# Substitutions in a minibinder against a Streptomyces N-acetyltransferase

The target is an N-acetyltransferase from Streptomyces.

Target sequence: MVGRLAVVTTQSPIAWRKLVYQVARMPQKENHYDFRSWFHLGELEVTADNVRAYLLKANGCVIGYLAAPDISQHRRWDLVDGSWYGDQDDTLRPRIILVWVADAYRRQGVGSTLVQALADGFGCQVADVSWSAPISDAGRRLACRLSPEGIWAG

Starting binder sequence: SKAKVSLEELADVVDPIIFWGATPEEAEQLRYYLKQGDKEAVLDLAEKIIKETNPHYYYYLKELR

Predicted complex (target, then binder):
């Protein structure tokens, strides 16, 4: 069964934005992330001009989600050393601030599907997507598979 | 002035509820109630679908009444 994808943006109805906000809070319990709530698709707070959130549904439930605001300040980040290098790049890029995959669906391409959808929706290559630092262990493994030569980050 | 939740606003609510966890039968029932303008039936079924799996969203639905 192929999953269904929903895309929610800052222009989407508030009912959709509130759903994405609630889903975005789930990983804090599973993965001990500290997801700063400055990113809101709800009515409480919107701090970026364009935010895209993706929900992937399969087998009657949401099994993955990703959220990414458009950000204009990035640098190269070495996934092995965990260090910054090169000059600041001012190209507007979507920056992944949250990606979650349900445990039962890990290693089935859910994360890759979400990142590809983000790149397609923005109009860039997967290698041009930015990642929020610090990156979780799970996020780093995904980024290494998708962009083995390093990533844009900030 | 308008009643509390409009049918247009409820249509905006039905879509994410169906996406979240409605069975095909529940999705058909939600759309039917919406077409009939039965706001309370829409909200009752939406709350049933969401309560156990997303209680924070359930409280949002309560506020729409």
């Amino acid at each position: 069964m192929v999953g269904r994808l929903a895309v929610v943006t800052t222009q989407s109805p508030i009912a959709w934005r509130k759903l994405v906000y609630q889903v975005a809070r789930m990983p804090q319990k599973e993965n001990h992330y500290d997801f700063r709530s400055w990113f809101h698709l709800g009515e409480l707070e919107v701090t970026a001009d364009n935010v895209r959130a993706y929900l992937l549904k399969a087998n009657g439930c949401v099994i993955g989600y990703l959220a990414a605001p458009d950000i204009s300040q990035h640098r190269r980040w070495d996934l092995v050393d965990g260090s910054w290098y090169g000059d600041q790049d001012d190209t507007l890029r979507p920056r992944i601030i949250l990606v979650w995959v349900a445990d039962a669906y890990r290693r089935q391409g859910v994360g890759s599907t979400l990142v590809q959808a983000l790149a397609d929706g923005f109009g860039c290559q997967v290698a041009d997507v930015s990642w929020s630092a610090p990156i979780s262990d799970a996020g780093r493994r995904l980024a290494c598979r998708l962009s083995p030569e390093g990533i844009w980050a900030g | 002035s308008k009643a509390k939740v409009s049918l247009e606003e409820l249509a905006d609510v039905v879509d994410p509820i169906i996406f979240w966890g409605a069975t095909p039968e529940e999705a058909e029932q939600l759309r039917y109630y919406l077409k009939q303008g039965d706001k309370e039936a829409v909200l009752d079924l939406a709350e049933k679908i969401i309560k156990e799996t997303n209680p924070h969203y359930y409280y949002y639905l309560k506020e729409l009444r």

All structures and effects on binding described here come from computational prediction, not from laboratory measurement.

## V13H, D15M, P16M and N54S

What happens when the binder takes V13H, D15M and P16M in helix 1, plus N54S in a loop? This design is expected to be a much weaker binder than its parent, the best design so far. In the parent, V13, D15 and P16 cover the target's A15 and W16, while N54 grazes target L19 and Q22. Afterward, the binder cannot be placed reliably. The larger helix side chains may crowd this patch, but no substitution is tested separately.

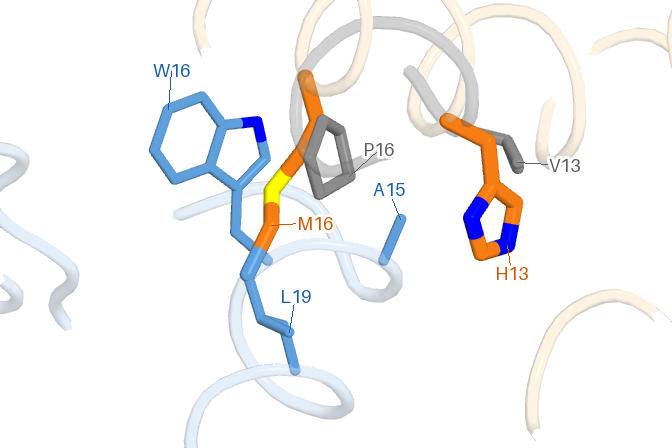
P16M and V13H beside target A15, W16 and L19, with old side chains gray, new ones orange and target residues blue. Here and below, any dashes link polar atoms that lie close in one sampled model; the discussion ignores those that don't recur across predictions.

## W20A

How does W20A, alone in helix 1, affect the design? A much weaker binder is expected. The binder's tryptophan lies against target L19, V23, M26 and V62, a nonpolar surface suited to its broad ring. With alanine, no dependable arrangement emerges, plausibly because this parent relies on that hydrophobic coverage.

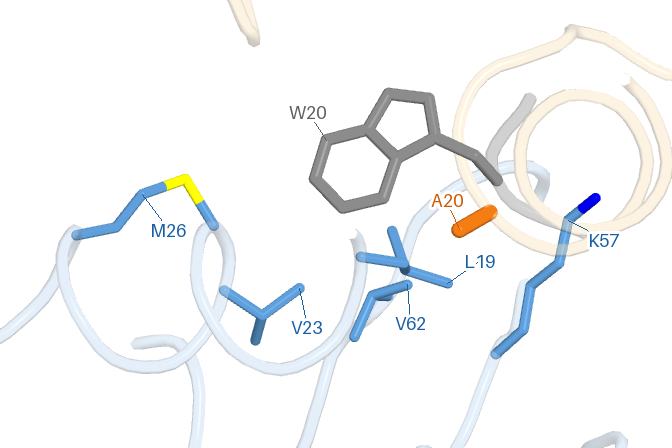
W20A with target L19, V23, M26 and V62.

## I50T

What follows from I50T in helix 3? The design is expected to bind far more weakly. Binder I50 has no consistent contact with the target, and the threonine version has no trustworthy placement, so contacts do not explain the result.

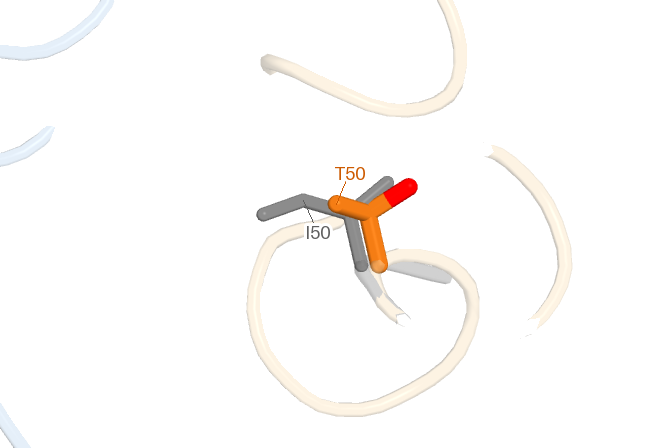
I50T in the superimposed designs, with no target residue close enough to draw.

## D12V and Y57L

Where do D12V in helix 1 and Y57L in helix 4 lead? They are expected to give a much weaker binder. The parent's D12 rests on target P13, and its Y57 lies against target K18 and L19 while hydrogen bonding to the backbone of target A15. The new complex is too uncertain to inspect. Leucine lacks tyrosine's ring and hydroxyl, a plausible cost, although D12V may also contribute.

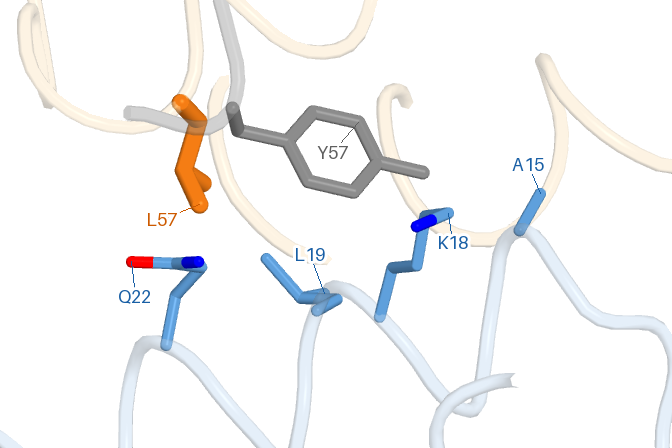
Y57L in the superimposed designs, with target A15, K18, L19 and Q22.

## V13S, D15E, P16L and F19Y

What if helix 1 receives V13S, D15E, P16L and F19Y together? The expectation is a far weaker binder. The parent's V13, D15 and P16 meet target A15 and W16. Its F19 nestles among target R4, A6, W16, L55, K57 and V62, with a backbone hydrogen bond to K57. Tyrosine's hydroxyl might sit poorly in this largely nonpolar pocket, but the substitutions come together and leave no credible complex in which to check.

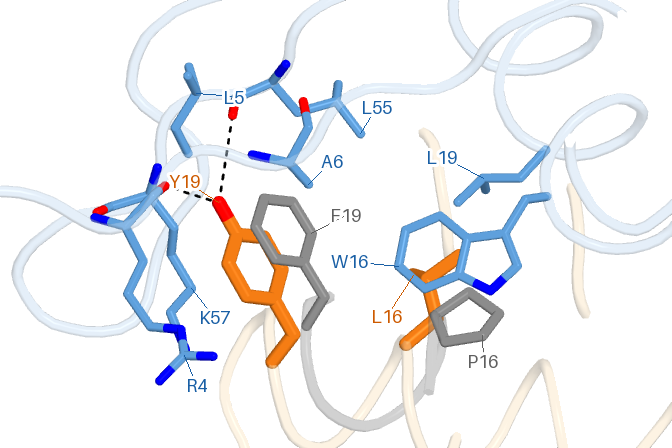
F19Y and P16L with target R4, A6, W16, L19, L55 and K57.

## P16A, F19L, A46M and Y59K

How do P16A and F19L in helix 1 combine with A46M in helix 3 and Y59K in helix 4? The result is expected to be a much weaker binder, with an unresolved position on the target. Binder A46 and Y59 have no regular contacts to lose, whereas P16 touches target A15 and W16, and binder F19 fills the pocket. Leucine may be a poor replacement for that flat ring, though its effect is not isolated.

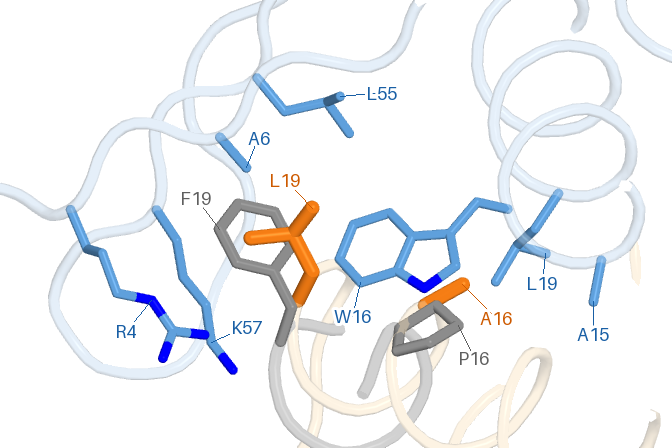
F19L and P16A with target R4, A6, A15, W16, L55 and K57.

## P16A, W20A, G21A and H56Y

What comes of P16A and W20A in helix 1, G21A in the following loop and H56Y in helix 4? This design is expected to be a stronger binder, and it becomes the parent.

Binder Y56 keeps histidine's contact with target Q22 and also reaches target R25, lying against it and forming a hydrogen bond. Binder N54 settles against Q22 too. Meanwhile, binder A16 retains only target W16, binder A20 retains only target L19, and position 21 gives up a faint touch on target G60.

W20A, so costly alone, is therefore acceptable in this company. The reach to R25 may compensate, or replacing proline may improve helix 1, but no substitution can claim the gain individually.

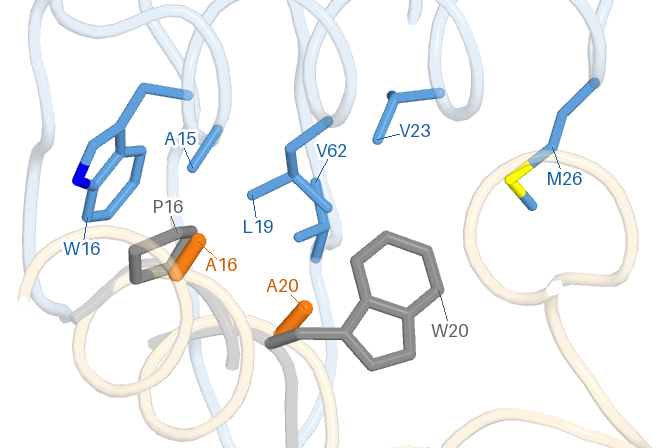
W20A and P16A with target A15, W16, L19, V23, M26 and V62.

## D15E, N54F, Y60Q and E63Y

How does this parent respond to D15E in helix 1, N54F in a loop, and Y60Q and E63Y in helix 4? A weaker binder is expected, despite several new contacts. Binder F54 adds target V23, binder A16 reaches target A15, and binder Y57 gains a backbone hydrogen bond to target Q22. Binder Q60 hydrogen bonds to target K18 but loses tyrosine's contact with target A15. Binder E15 only brushes target W16, and position 63 stays unengaged. Perhaps the packing lost at 15 and 60 outweighs the additions.

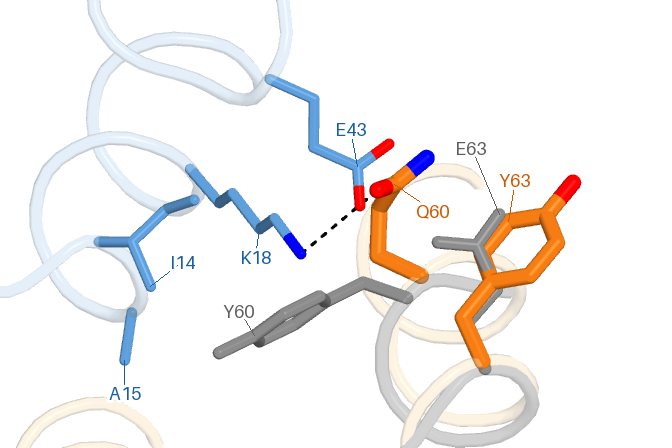
Y60Q and E63Y with target I14, A15, K18 and E43.

## V13A

What does V13A in helix 1 do alone? It is expected to make a weaker binder. Valine sits against target A15, which the shorter alanine scarcely reaches. Because the target offers only a methyl group here, the binder probably has to supply the reach.

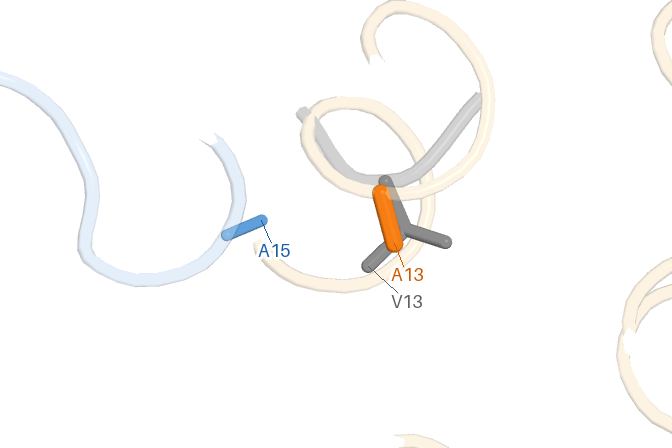
V13A beside target A15.

## A16M and F19R

And what of A16M with F19R, both in helix 1? This pair is expected to yield a much weaker binder. The parent's A16 and F19 both touch target W16, and the new design finds no reliable seat. Arginine would bring positive charge into the pocket flanked by target R4 and K57, so repulsion is plausible, as is crowding from methionine.

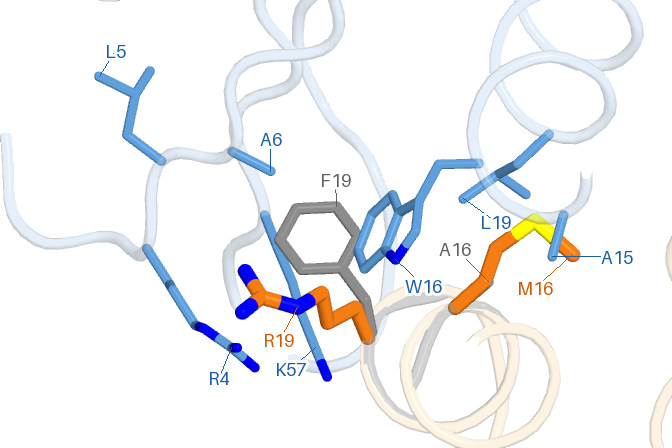
F19R and A16M in the superimposed designs, with target R4, A6, W16, L19 and K57.

## A11G, F19M, A20M and A46M

What results from A11G, F19M and A20M in helix 1, with A46M in helix 3? The design is expected to be a far weaker binder. Binder M19 keeps most of the pocket and the backbone bond to target K57, but loses target V62. Binder M20 reaches only target L19, as alanine does, and binder N54 slips off target Q22. Positions 11 and 46 remain without steady contacts. Flexible methionine may fill the pocket less well than a ring, and glycine may loosen the helix.

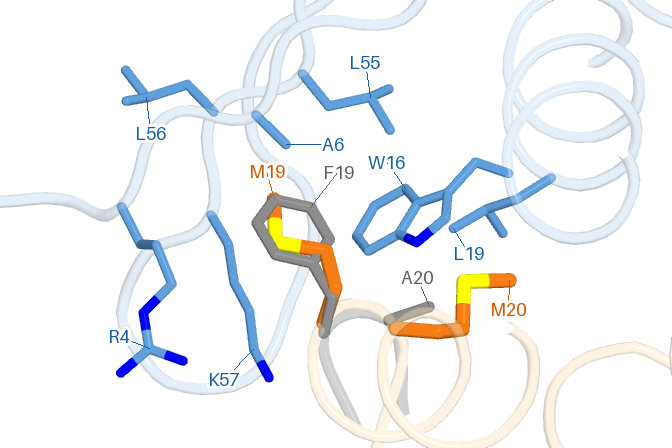
F19M and A20M with target R4, A6, W16, L19, L55 and K57.

## D12Y, D15Q, F19V and Y56F

How does a design fare with D12Y, D15Q and F19V in helix 1 and Y56F in helix 4? It is expected to bind much more weakly, and its placement is uncertain. The parent uses these positions to meet target P13, W16, the pocket, and Q22 with R25, respectively. Valine probably underfills the pocket, and phenylalanine has no hydroxyl to offer R25, but the loss cannot be apportioned.

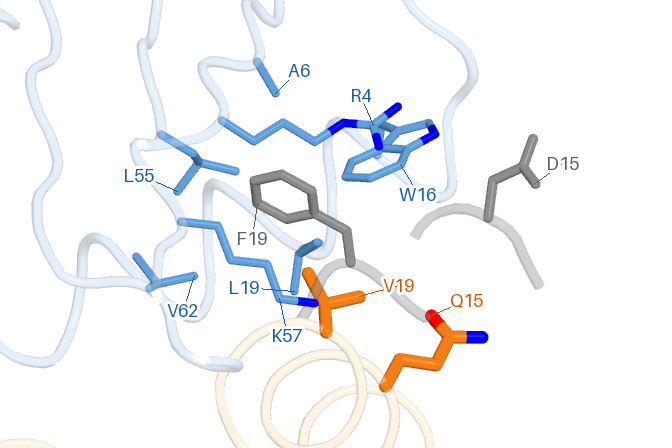
F19V and D15Q with target R4, A6, W16, L55, K57 and V62.

## V13F

What about a larger side chain in helix 1, through V13F? A much weaker binder is expected. Phenylalanine touches target A15 just as valine does, so the contacts alone give no explanation. Taken with V13A, the result suggests that this spot suits an intermediate size.

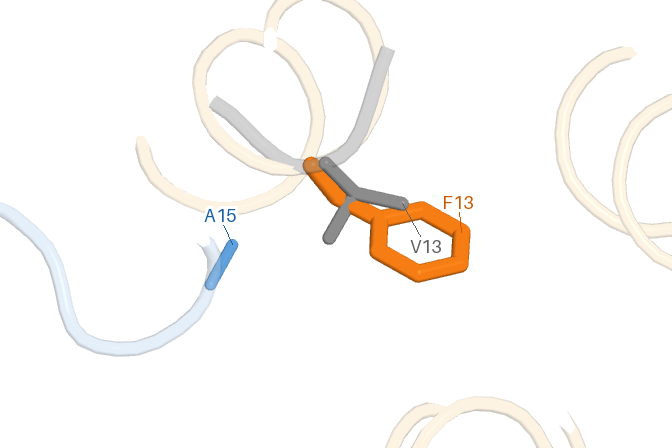
V13F beside target A15.

## A16V and Q36E

What is the effect of A16V in helix 1 with Q36E in helix 2? The design is expected to bind about as well as the parent, which is retained. Binder V16 adds target A15 and L19 to its contact with W16, while position 36 stays unengaged. However, binder V13, F19 and N54 lose their contacts with target A15, V62 and Q22, respectively. The local gain may be offset by these losses.

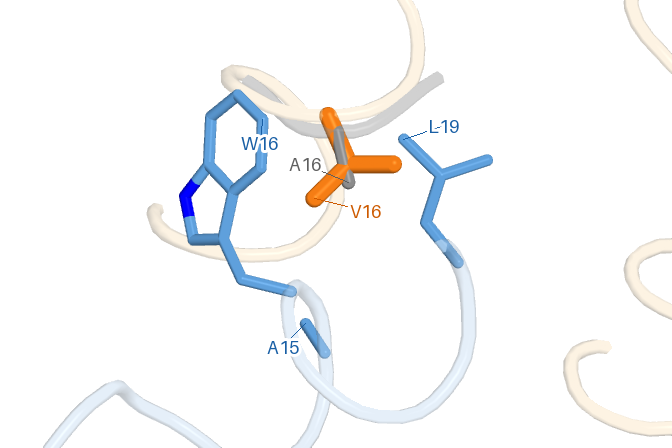
A16V with target A15, W16 and L19.

## P55Q

How does P55Q, at the start of helix 4, play out? It is expected to give a stronger binder, and it is carried forward. Proline and glutamine both merely skim target Q22, so direct contacts do not account for the gain. An effect on how the helix begins is possible but unproven.

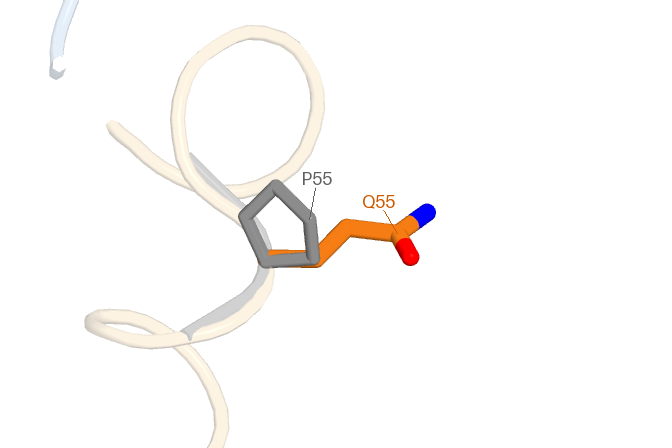
P55Q in the superimposed designs, with no target residue close enough to draw.

## V13A and I17V

What do V13A and I17V in helix 1 do to this parent? Together they are expected to make a much weaker binder. Binder A13 nearly loses touch with target A15, while position 17 has no consistent target contact before or after. The shortened reach at 13 is the visible change, though I17V might alter the binder's own packing.

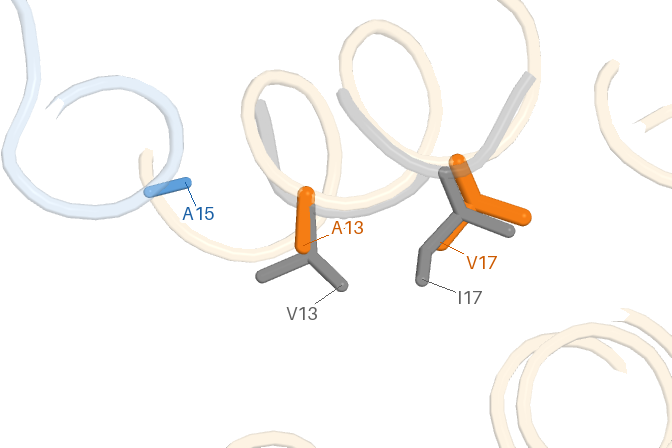
V13A and I17V with target A15.

## V13A with Q55 present

What happens with V13A alone in the same parent? Again, a much weaker binder is expected. The contact with target A15 fades as before, so a large loss does not require I17V. Alanine is now disfavored in both parents that receive it, more severely in this one.

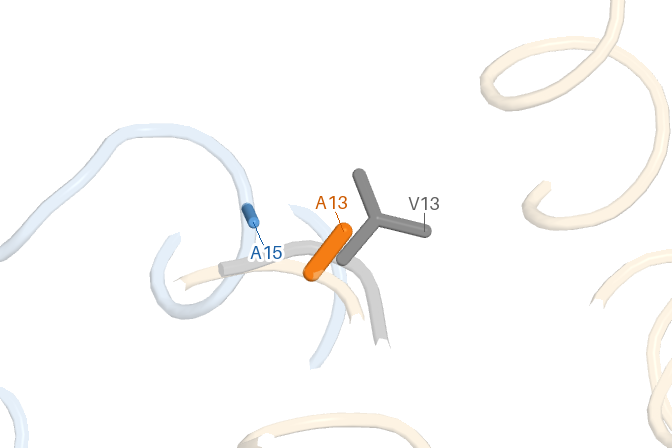
V13A next to target A15.

## I50T and Q55P

Where does I50T in helix 3 lead when Q55P restores the proline in helix 4? The design is expected to be a stronger binder, and both substitutions are kept. Position 50 still has no steady target contact, and position 55 still skims target Q22. The difference appears at binder Y56, which gains a backbone hydrogen bond to Q22 and recovers the packing and hydrogen bond with target R25 seen when tyrosine first arrives.

An indirect adjustment of helix 4 is a reasonable inference. Only I50T separates this design from the parent that precedes P55Q, so threonine appears helpful here despite its large cost in the starting sequence. Its effect seems to depend on the surrounding residues.

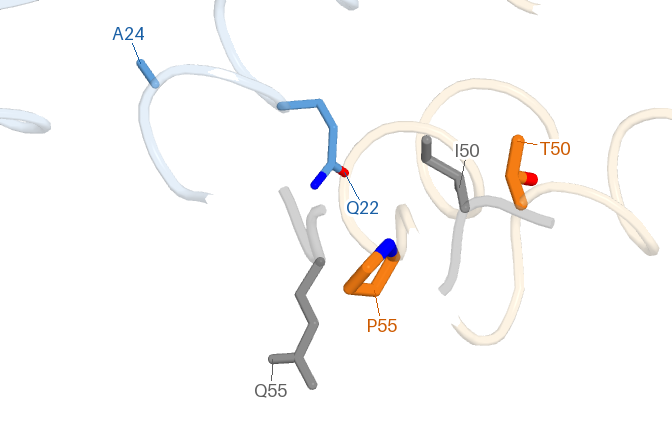
Q55P and I50T with target Q22 and A24.

## What does this target want from a binder?

The best design overall carries P16A, W20A, G21A, I50T and H56Y. It is expected to be a much stronger binder than the start, and its interface is predicted with confidence.

Final binder sequence: SKAKVSLEELADVVDAIIFAAATPEEAEQLRYYLKQGDKEAVLDLAEKITKETNPYYYYYLKELR

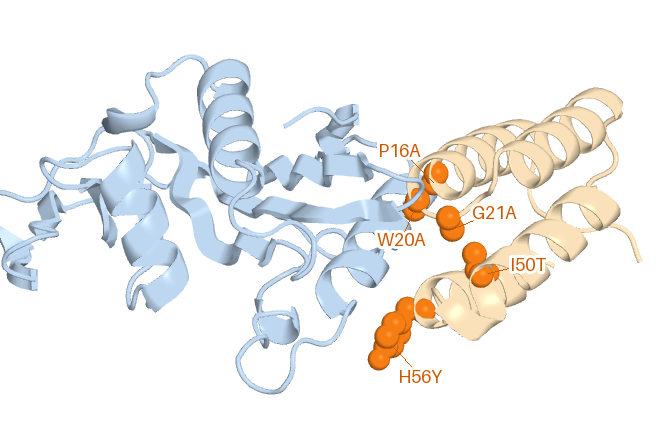
The whole final complex, with the target pale blue, the binder pale orange and side chains that differ from the start as orange spheres.

In helix 1, the predictions favor phenylalanine at 19, seated among target R4, L5, A6, W16, L55, K57 and V62, with backbone hydrogen bonds from binder I18 and F19 to K57. Every design replacing F19 is expected to bind much more weakly, although each carries other substitutions. Position 13 favors valine against target A15, over both alanine and phenylalanine. Small side chains suffice at 16 and 20, facing target W16 and L19, while binder E9, D12 and D15 rest on target I14, P13 and W16.

In helix 4, the predictions favor tyrosines, which offer both a ring for packing and a hydroxyl for hydrogen bonding. Binder Y56 meets target Y21, Q22 and R25, binder Y57 meets target A15, K18, L19 and Q22, and binder Y60 covers target A15 and K18. The binder's nearby N54 also lies against target Q22.

The predictions argue against replacing these aromatic residues, resizing V13, or assuming that extra contacts mean an improvement. They favor A20 and T50 only alongside the other retained substitutions, since either alone in the starting sequence is expected to give a much weaker binder.